User: The target is a DUF1850 domain-containing protein from Paracoccaceae, and the binder is a 68-residue minibinder.

Target: MTGLITGRLVLAALFLSAPASADPVFQAHSADGGVVASLPMPQGQEICLHWAHSVTGGKVADCFQNRDDHLTLTRSYLHDFAAGLGEVEGRGTLTPAQQGGYWIGDIDEALPGNRLKLRTGSSAVGHRLVAGDHTVPLPLQSALTLILTHPN

Starting design: QEMDPSDLFFALLDLIGKDGLEALRKKSGIAKKIHVDMSTLYPRISEKNAKKVKEVFKKALEEVKKKQ

Backbone model:
């Protein structure tokens, strides 16, 4: 009796309730509410969404950082220069990439509600999340919400 | 539950299709405020532009629903 009640109160109640935040994660949610990907995204962590353009096959990436608990687009990769230069013109820094194509860096575009939505395509489009050496393929032909959140 | 610009984008897409949504984007003067890969249906709408985009999309959604 004593050890059971004491163990629960000592282990659980006061010392585990202090932090206002669980560790932040970047998650992909399916339309039915399932979590289909989850990656740590502490302050300053970068996670990129990679895909290939469904018509041209050109590689594309959008890279996000957790900036003060705001999901923020910070750089984009474009293999085909014409596809997206105008979208970031005057707000980013264009740099040739070693593998070909271009990085548009120094972007600072926070996303409303710390989330974005996409409908993934075929395996040829190949949407995936990349964090350092980790690559997490996203489900094909799926409506997804990508979100920076603090799980309970 | 608050609908963000992406929610409204996909609601309109389902009602008026890609061509209708592209025409709306051009006609309403928000083309530069929505960066979108229509080949993969990935709208990117920054917080800075969210209010204006939401206003345009909400108005369009209401108009389409009245006609339907």
């Amino acid at each position: 009796m004593t050890g059971l009640i004491t163990g629960r109160l000592v282990l659980a109640a006061l010392f585990l309730s202090a932090p206002a935040s669980a560790d932040p994660v970047f998650q992909a949610h399916s339309a039915d509410g399932g979590v289909v990907a989850s990656l740590p995204m502490p302050q300053g962590q970068e996670i990129c969404l990679h895909w290939a353009h469904s018509v041209t096959g050109g590689k594309v990436a959008d890279c996000f950082q957790n900036r003060d608990d705001h999901l923020t687009l910070t750089r984009s990769y474009l293999h085909d220069f014409a596809a997206g230069l105008g979208e970031v013109e005057g707000r980013g820094t264009l740099t040739p990439a070693q593998q070909g194509g271009y990085w548009i860096g120094d972007i600072d575009e926070a996303l409303p509600g710390n989330r974005l939505k996409l409908r993934t395509g075929s395996s040829a489009v190949g949407h995936r999340l990349v964090a350092g050496d980790h690559t997490v393929p996203l489900p094909l032909q799926s409506a997804l919400t990508l979100i920076l959140t603090h799980p309970n | 539950q608050e609908m963000d610009p992406s929610d409204l984008f996909f609601a309109l897409l389902d009602l008026i299709g890609k061509d209708g949504l592209e025409a709306l984007r051009k006609k309403s003067g928000i083309a530069k405020k929505i960066h979108v890969d229509m080949s993969t249906l990935y709208p990117r709408i920054s917080e800075k532009n969210a209010k204006k985009v939401k206003e345009v999309f909400k108005k369009a959604l209401e108009e389409v629903k009245k006609k339907q």

How does the binder sit?

Expert: All structures and outcomes here are computed, not measured. The binder's second strand lies along the target, with Leu41 making a backbone hydrogen bond to target Arg119. Binder Tyr42 rests against target Leu49, Trp51, Leu116 and Leu118, and joins binder Arg44 in engaging target Asp62. From the first helix, Phe10 covers target residues 117 to 119, while Asp7 and Asp14 pair with target Lys117 and Arg119.

User: What do K33H, S46F and E47S do together?

Expert: This design scores far below the start. Originally, loop residue Ser46 touches target Glu109, Glu47 in the third helix meets target Ala110 and Pro112, and Lys33 in the first strand has no stable partner. The variant cannot be placed reliably, so its contacts are unknown.

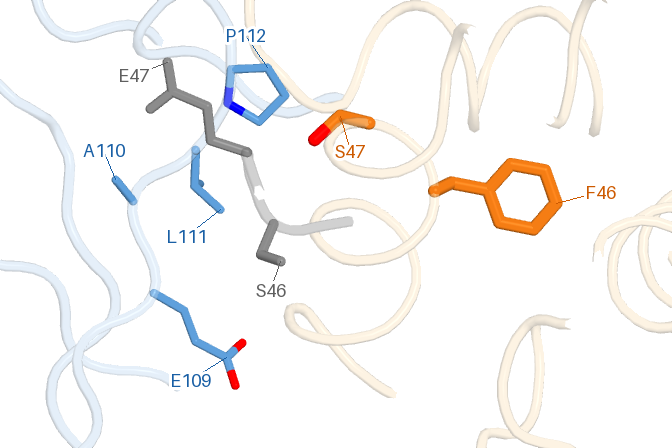
E47S and S46F overlaid on the earlier pose near target Glu109 and Ala110, with old side chains gray, new ones orange and target residues blue. Each close-up shows one of several predicted models, with close polar atoms joined by dashes; the text counts only contacts that most of the models share.

User: And S6L, H35D and L41A?

Expert: Predicted binding is weaker. In the parent sequence, Ser6 in the first helix touches target Lys117, His35 in the first strand grazes target Arg91, and Leu41 leans on target Arg119. With no dependable new pose, the cause stays open.

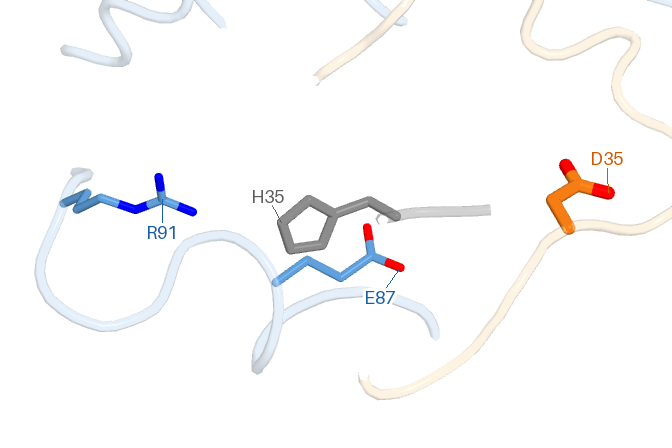
H35D overlaid on the earlier pose near target Glu87 and Arg91.

User: What about L13S, S39D and P43E?

Expert: These are expected to reduce affinity. Loop residue Ser39 originally hydrogen-bonds to target Ser54, while helical Leu13 and strand residue Pro43 only brush the target. The new placement is uncertain, so contacts cannot explain the loss.

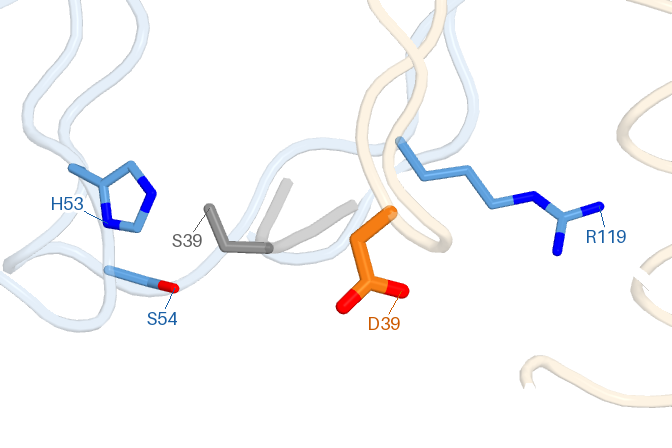
S39D overlaid on the earlier pose near target His53 and Ser54.

User: And just S46F with E47S?

Expert: The pair scores far below the parent sequence, again without a reliable pose. Changing these two residues beside target Glu109 and Ala110 is enough for a large loss without K33H.

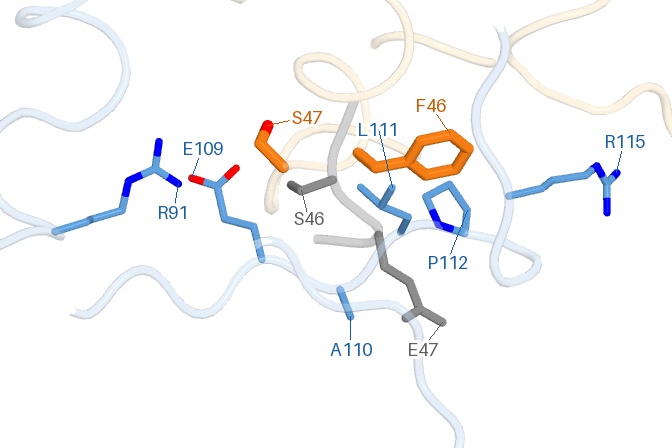
E47S and S46F overlaid on the earlier pose near target Glu109, Ala110 and Pro112.

User: How about T40S with E47S?

Expert: Predicted binding is much weaker, and the pose is unresolved. Serine lacks the methyl group of loop residue Thr40, which lies against target Val125 and His127. However, every large loss so far shares E47S, making it the likelier cause.

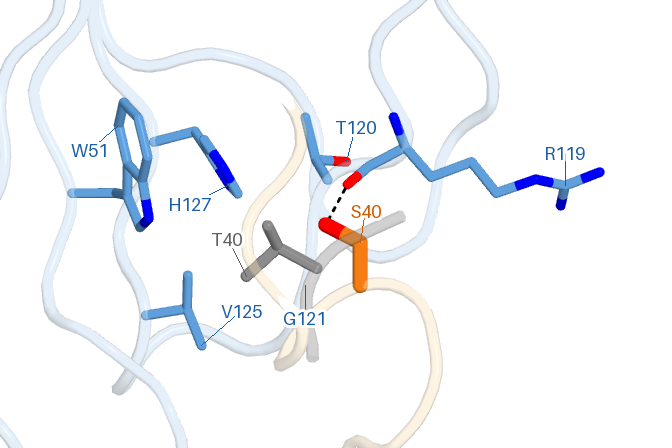
T40S near target Val125 and His127.

User: What happens with K33H, L41A and S46F?

Expert: This design scores above the start and becomes the parent sequence. Where Ser46 meets only target Glu109, Phe46 also reaches target Leu73, Val88 and Leu111. Ala41 keeps the backbone bond with less packing, and His33 grazes target Glu89. Covering that hydrophobic patch with a ring plausibly drives the gain, though no substitution is isolated.

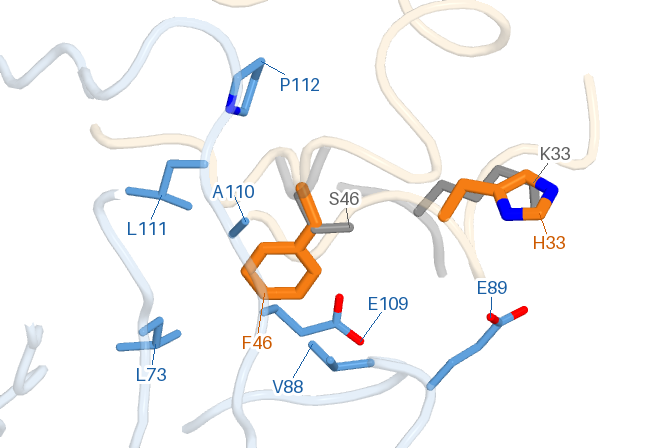
S46F and K33H near target Leu73, Val88, Glu89 and Leu111.

User: From there, what do A41T and E47R do?

Expert: They are expected to reduce affinity greatly. Both positions keep their backbone bonds, and Thr41 adds packing against target Arg119. Arg47 gains a hydrogen bond to target His70 but leaves target Pro112. Glutamate may suit this site better, although threonine could share the blame.

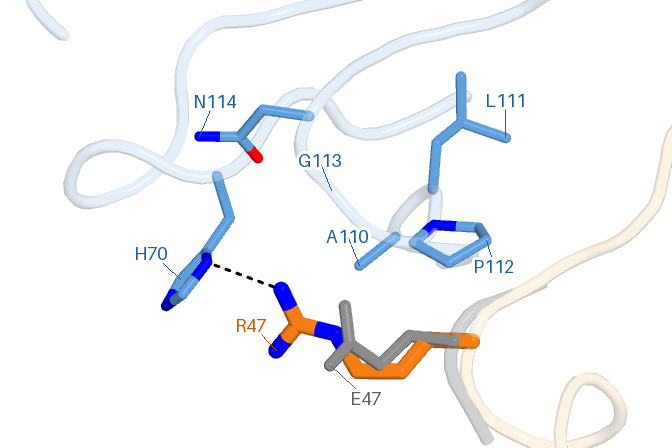
E47R near target His70, Ala110 and Pro112.

User: And D4E, K32R and R44H?

Expert: The design scores far below the parent sequence and has no trustworthy pose. Beforehand, loop residue Asp4 pairs with target Arg115 and Lys117, loop residue Lys32 skims target Glu87 and Glu89, and Arg44 pairs with target Asp62. A shorter, mostly neutral histidine probably cannot preserve that last salt bridge.

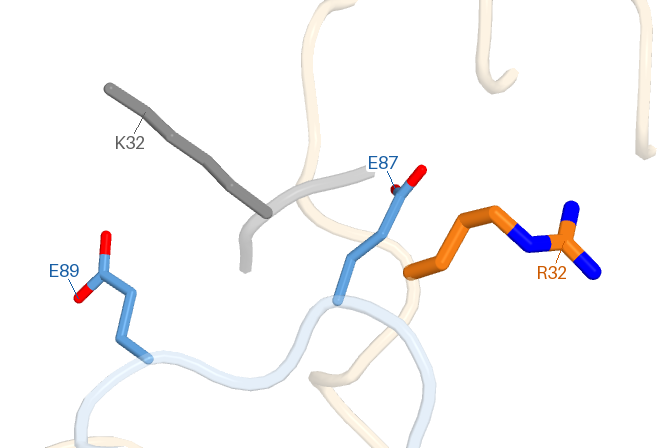
K32R overlaid on the earlier pose near target Glu87 and Glu89.

User: What about K32V, S39D and V56I?

Expert: Predicted binding is stronger, and all three carry forward. Ser39 only brushes target His53 and Ser54 in the parent sequence, whereas Asp39 sits against target Gly121 and hydrogen-bonds to the backbone of target Ser122. Val32 hardly reaches the target, and Ile56 in the third helix makes no lasting contact. Aspartate is the likeliest contributor, though its earlier loss alongside L13S and P43E suggests that context matters.

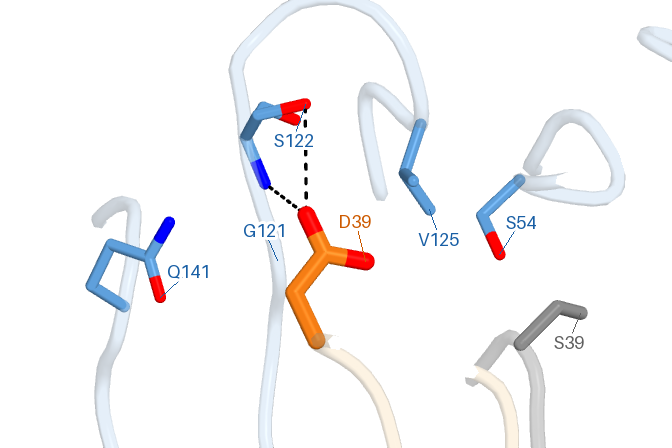
S39D near target Gly121 and Ser122, with the old binder overlaid on the new pose.

User: How do A31K and P43V fare?

Expert: They are expected to enhance affinity, and both join the parent sequence. Loop position 31 has no stable contact either way, and position 43 still just grazes target Lys117, so direct contacts explain little. Valine may favor the strand more than proline does, and nearby Ala41 now rests against target Arg119.

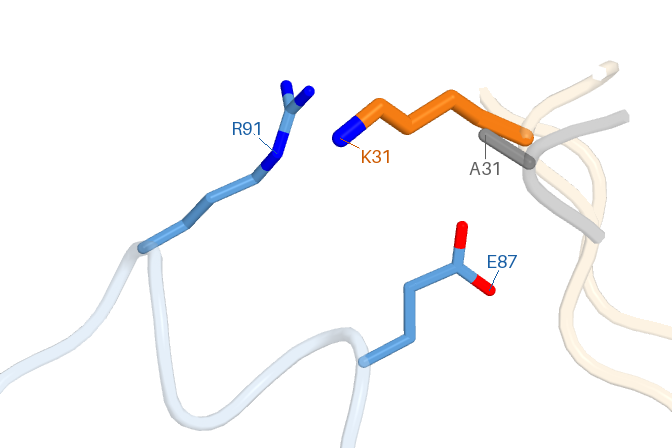
A31K with target Glu87 and Arg91.

User: What do D14W and F46N do?

Expert: Predicted binding is far weaker. Trp14 gives up the salt bridge to target Arg119 and finds no replacement. Polar Asn46 keeps target Glu109 but loses target Leu73, Val88 and Leu111. Either loss could matter.

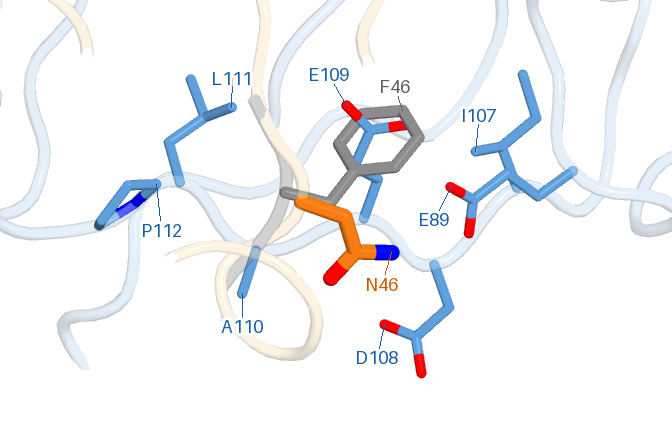
F46N near target Glu109 and Leu111.

User: And S6G with R44V?

Expert: This scores far below the parent sequence. Val44 touches target Leu111 and Leu116 but cannot replace arginine's salt bridge to target Asp62, and Gly6 retains little contact with target Lys117. Binder Asp4 and Asp39 also lose contacts, suggesting a wider shift.

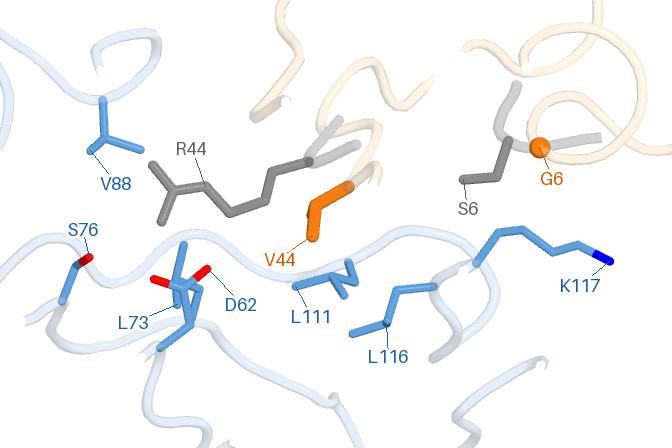
R44V and S6G near target Asp62, Leu111, Leu116 and Lys117.

User: What about F46L and K48M?

Expert: A large drop in affinity is expected. Leu46, though hydrophobic, keeps only target Glu109 among phenylalanine's partners. In the third helix, neutral Met48 loses the salt bridge from Lys48 to that same glutamate. Both shape and charge may contribute.

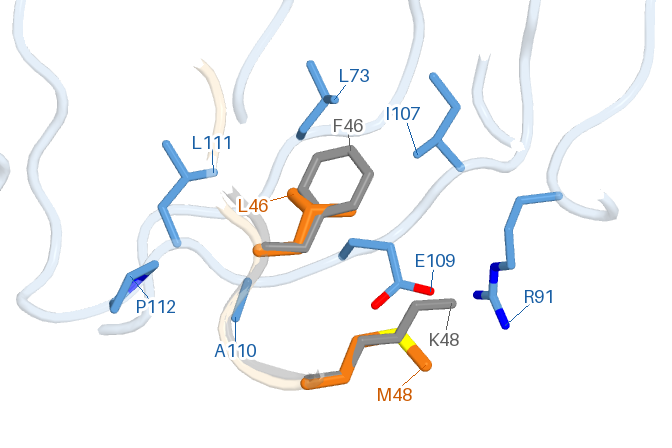
F46L and K48M near target Leu73, Glu109 and Leu111.

User: How about T40Y and I45L?

Expert: The design scores far below the parent sequence. Tyr40 keeps threonine's partners and adds target Trp51, Ser54 and Thr120, while loop residue Leu45 settles against target Pro112, which isoleucine only skims. However, Ala41 loses packing with target Arg119, and Phe46 with target Leu111. The added bulk may displace these anchors.

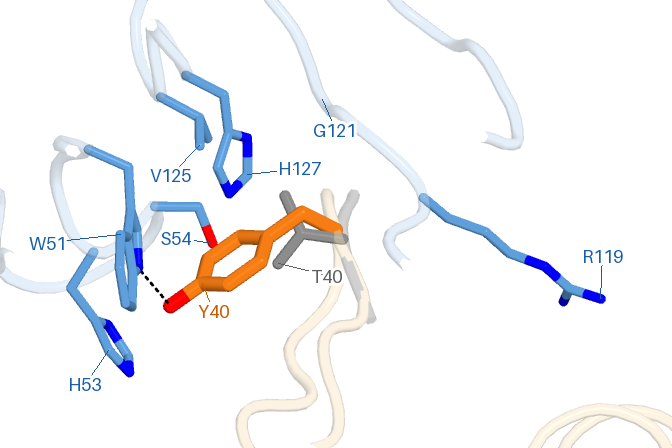
T40Y near target Trp51, Ser54, Val125 and His127.

User: And F10Q with H35L?

Expert: Predicted binding is much weaker. Phe10 spans target Lys117, Leu118 and Arg119, whereas Gln10 scarcely reaches the arginine. Position 35 trades target His53 for target Trp51. Losing the ring's broad nonpolar face is a plausible cause, but the effects are not separated.

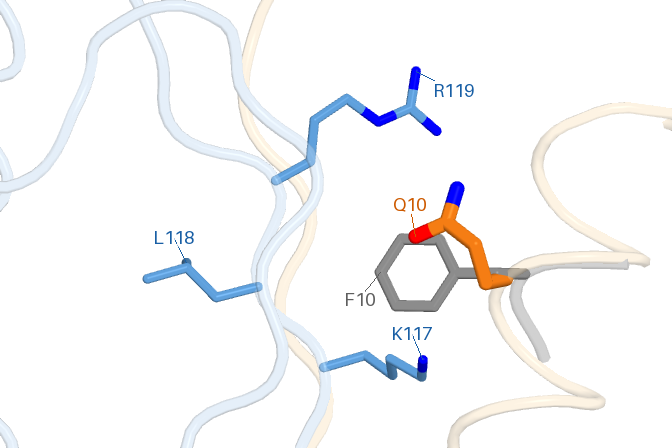
F10Q near target Lys117, Leu118 and Arg119.

User: What do F46W and K48Q do?

Expert: They are expected to reduce affinity sharply. Trp46 touches target Glu109 but misses the hydrophobic patch, perhaps because it is too large, and Gln48 loses lysine's salt bridge to that glutamate.

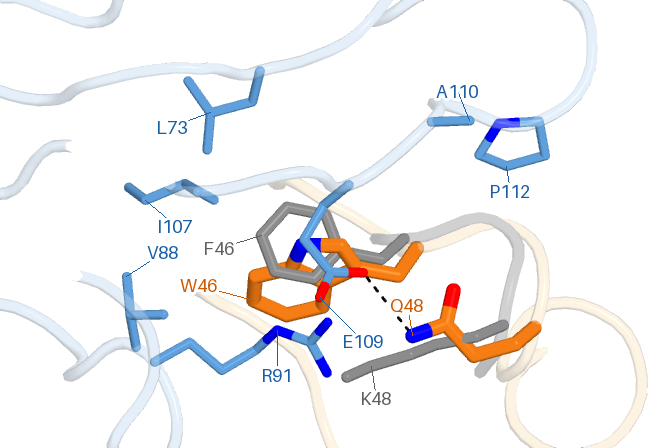
F46W and K48Q near target Leu73, Val88 and Glu109.

User: Which design is best overall?

Expert: The one carrying A31K, K32V, K33H, S39D, L41A, P43V, S46F and V56I. It scores far above the start, with a confidently predicted interface.

Final design: QEMDPSDLFFALLDLIGKDGLEALRKKSGIKVHIHVDMDTAYVRIFEKNAKKVKEIFKKALEEVKKKQ

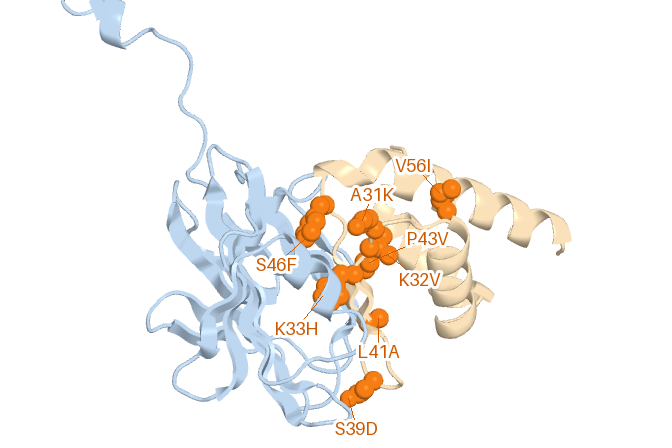
The final complex, with the target pale blue, the binder pale orange and side chains that differ from the start as orange spheres.

User: What does this target want from a binder?

Expert: The predictions favor backbone hydrogen bonds from binder positions 41 and 47 to target Arg119 and Ala110, supported by three aromatic residues. Phe10 covers target residues 117 to 119, Tyr42 (never varied) lies against target Trp51 and nearby leucines, and Phe46 fits target Leu73, Val88 and Leu111.

They also favor complementary charges: binder Asp4, Asp7 and Asp14 facing target Arg115, Lys117 and Arg119, and binder Arg44 and Lys48 facing target Asp62 and Glu109. In the binder's loop, Asp39 suits target Ser122, and compact Thr40 suits target Val125 and His127.

The predictions argue against replacing Glu47 or Phe10, removing those salt bridges, enlarging Thr40, or exchanging Phe46 for asparagine, leucine or tryptophan. Because the substitutions come in groups, each single-position preference remains an inference.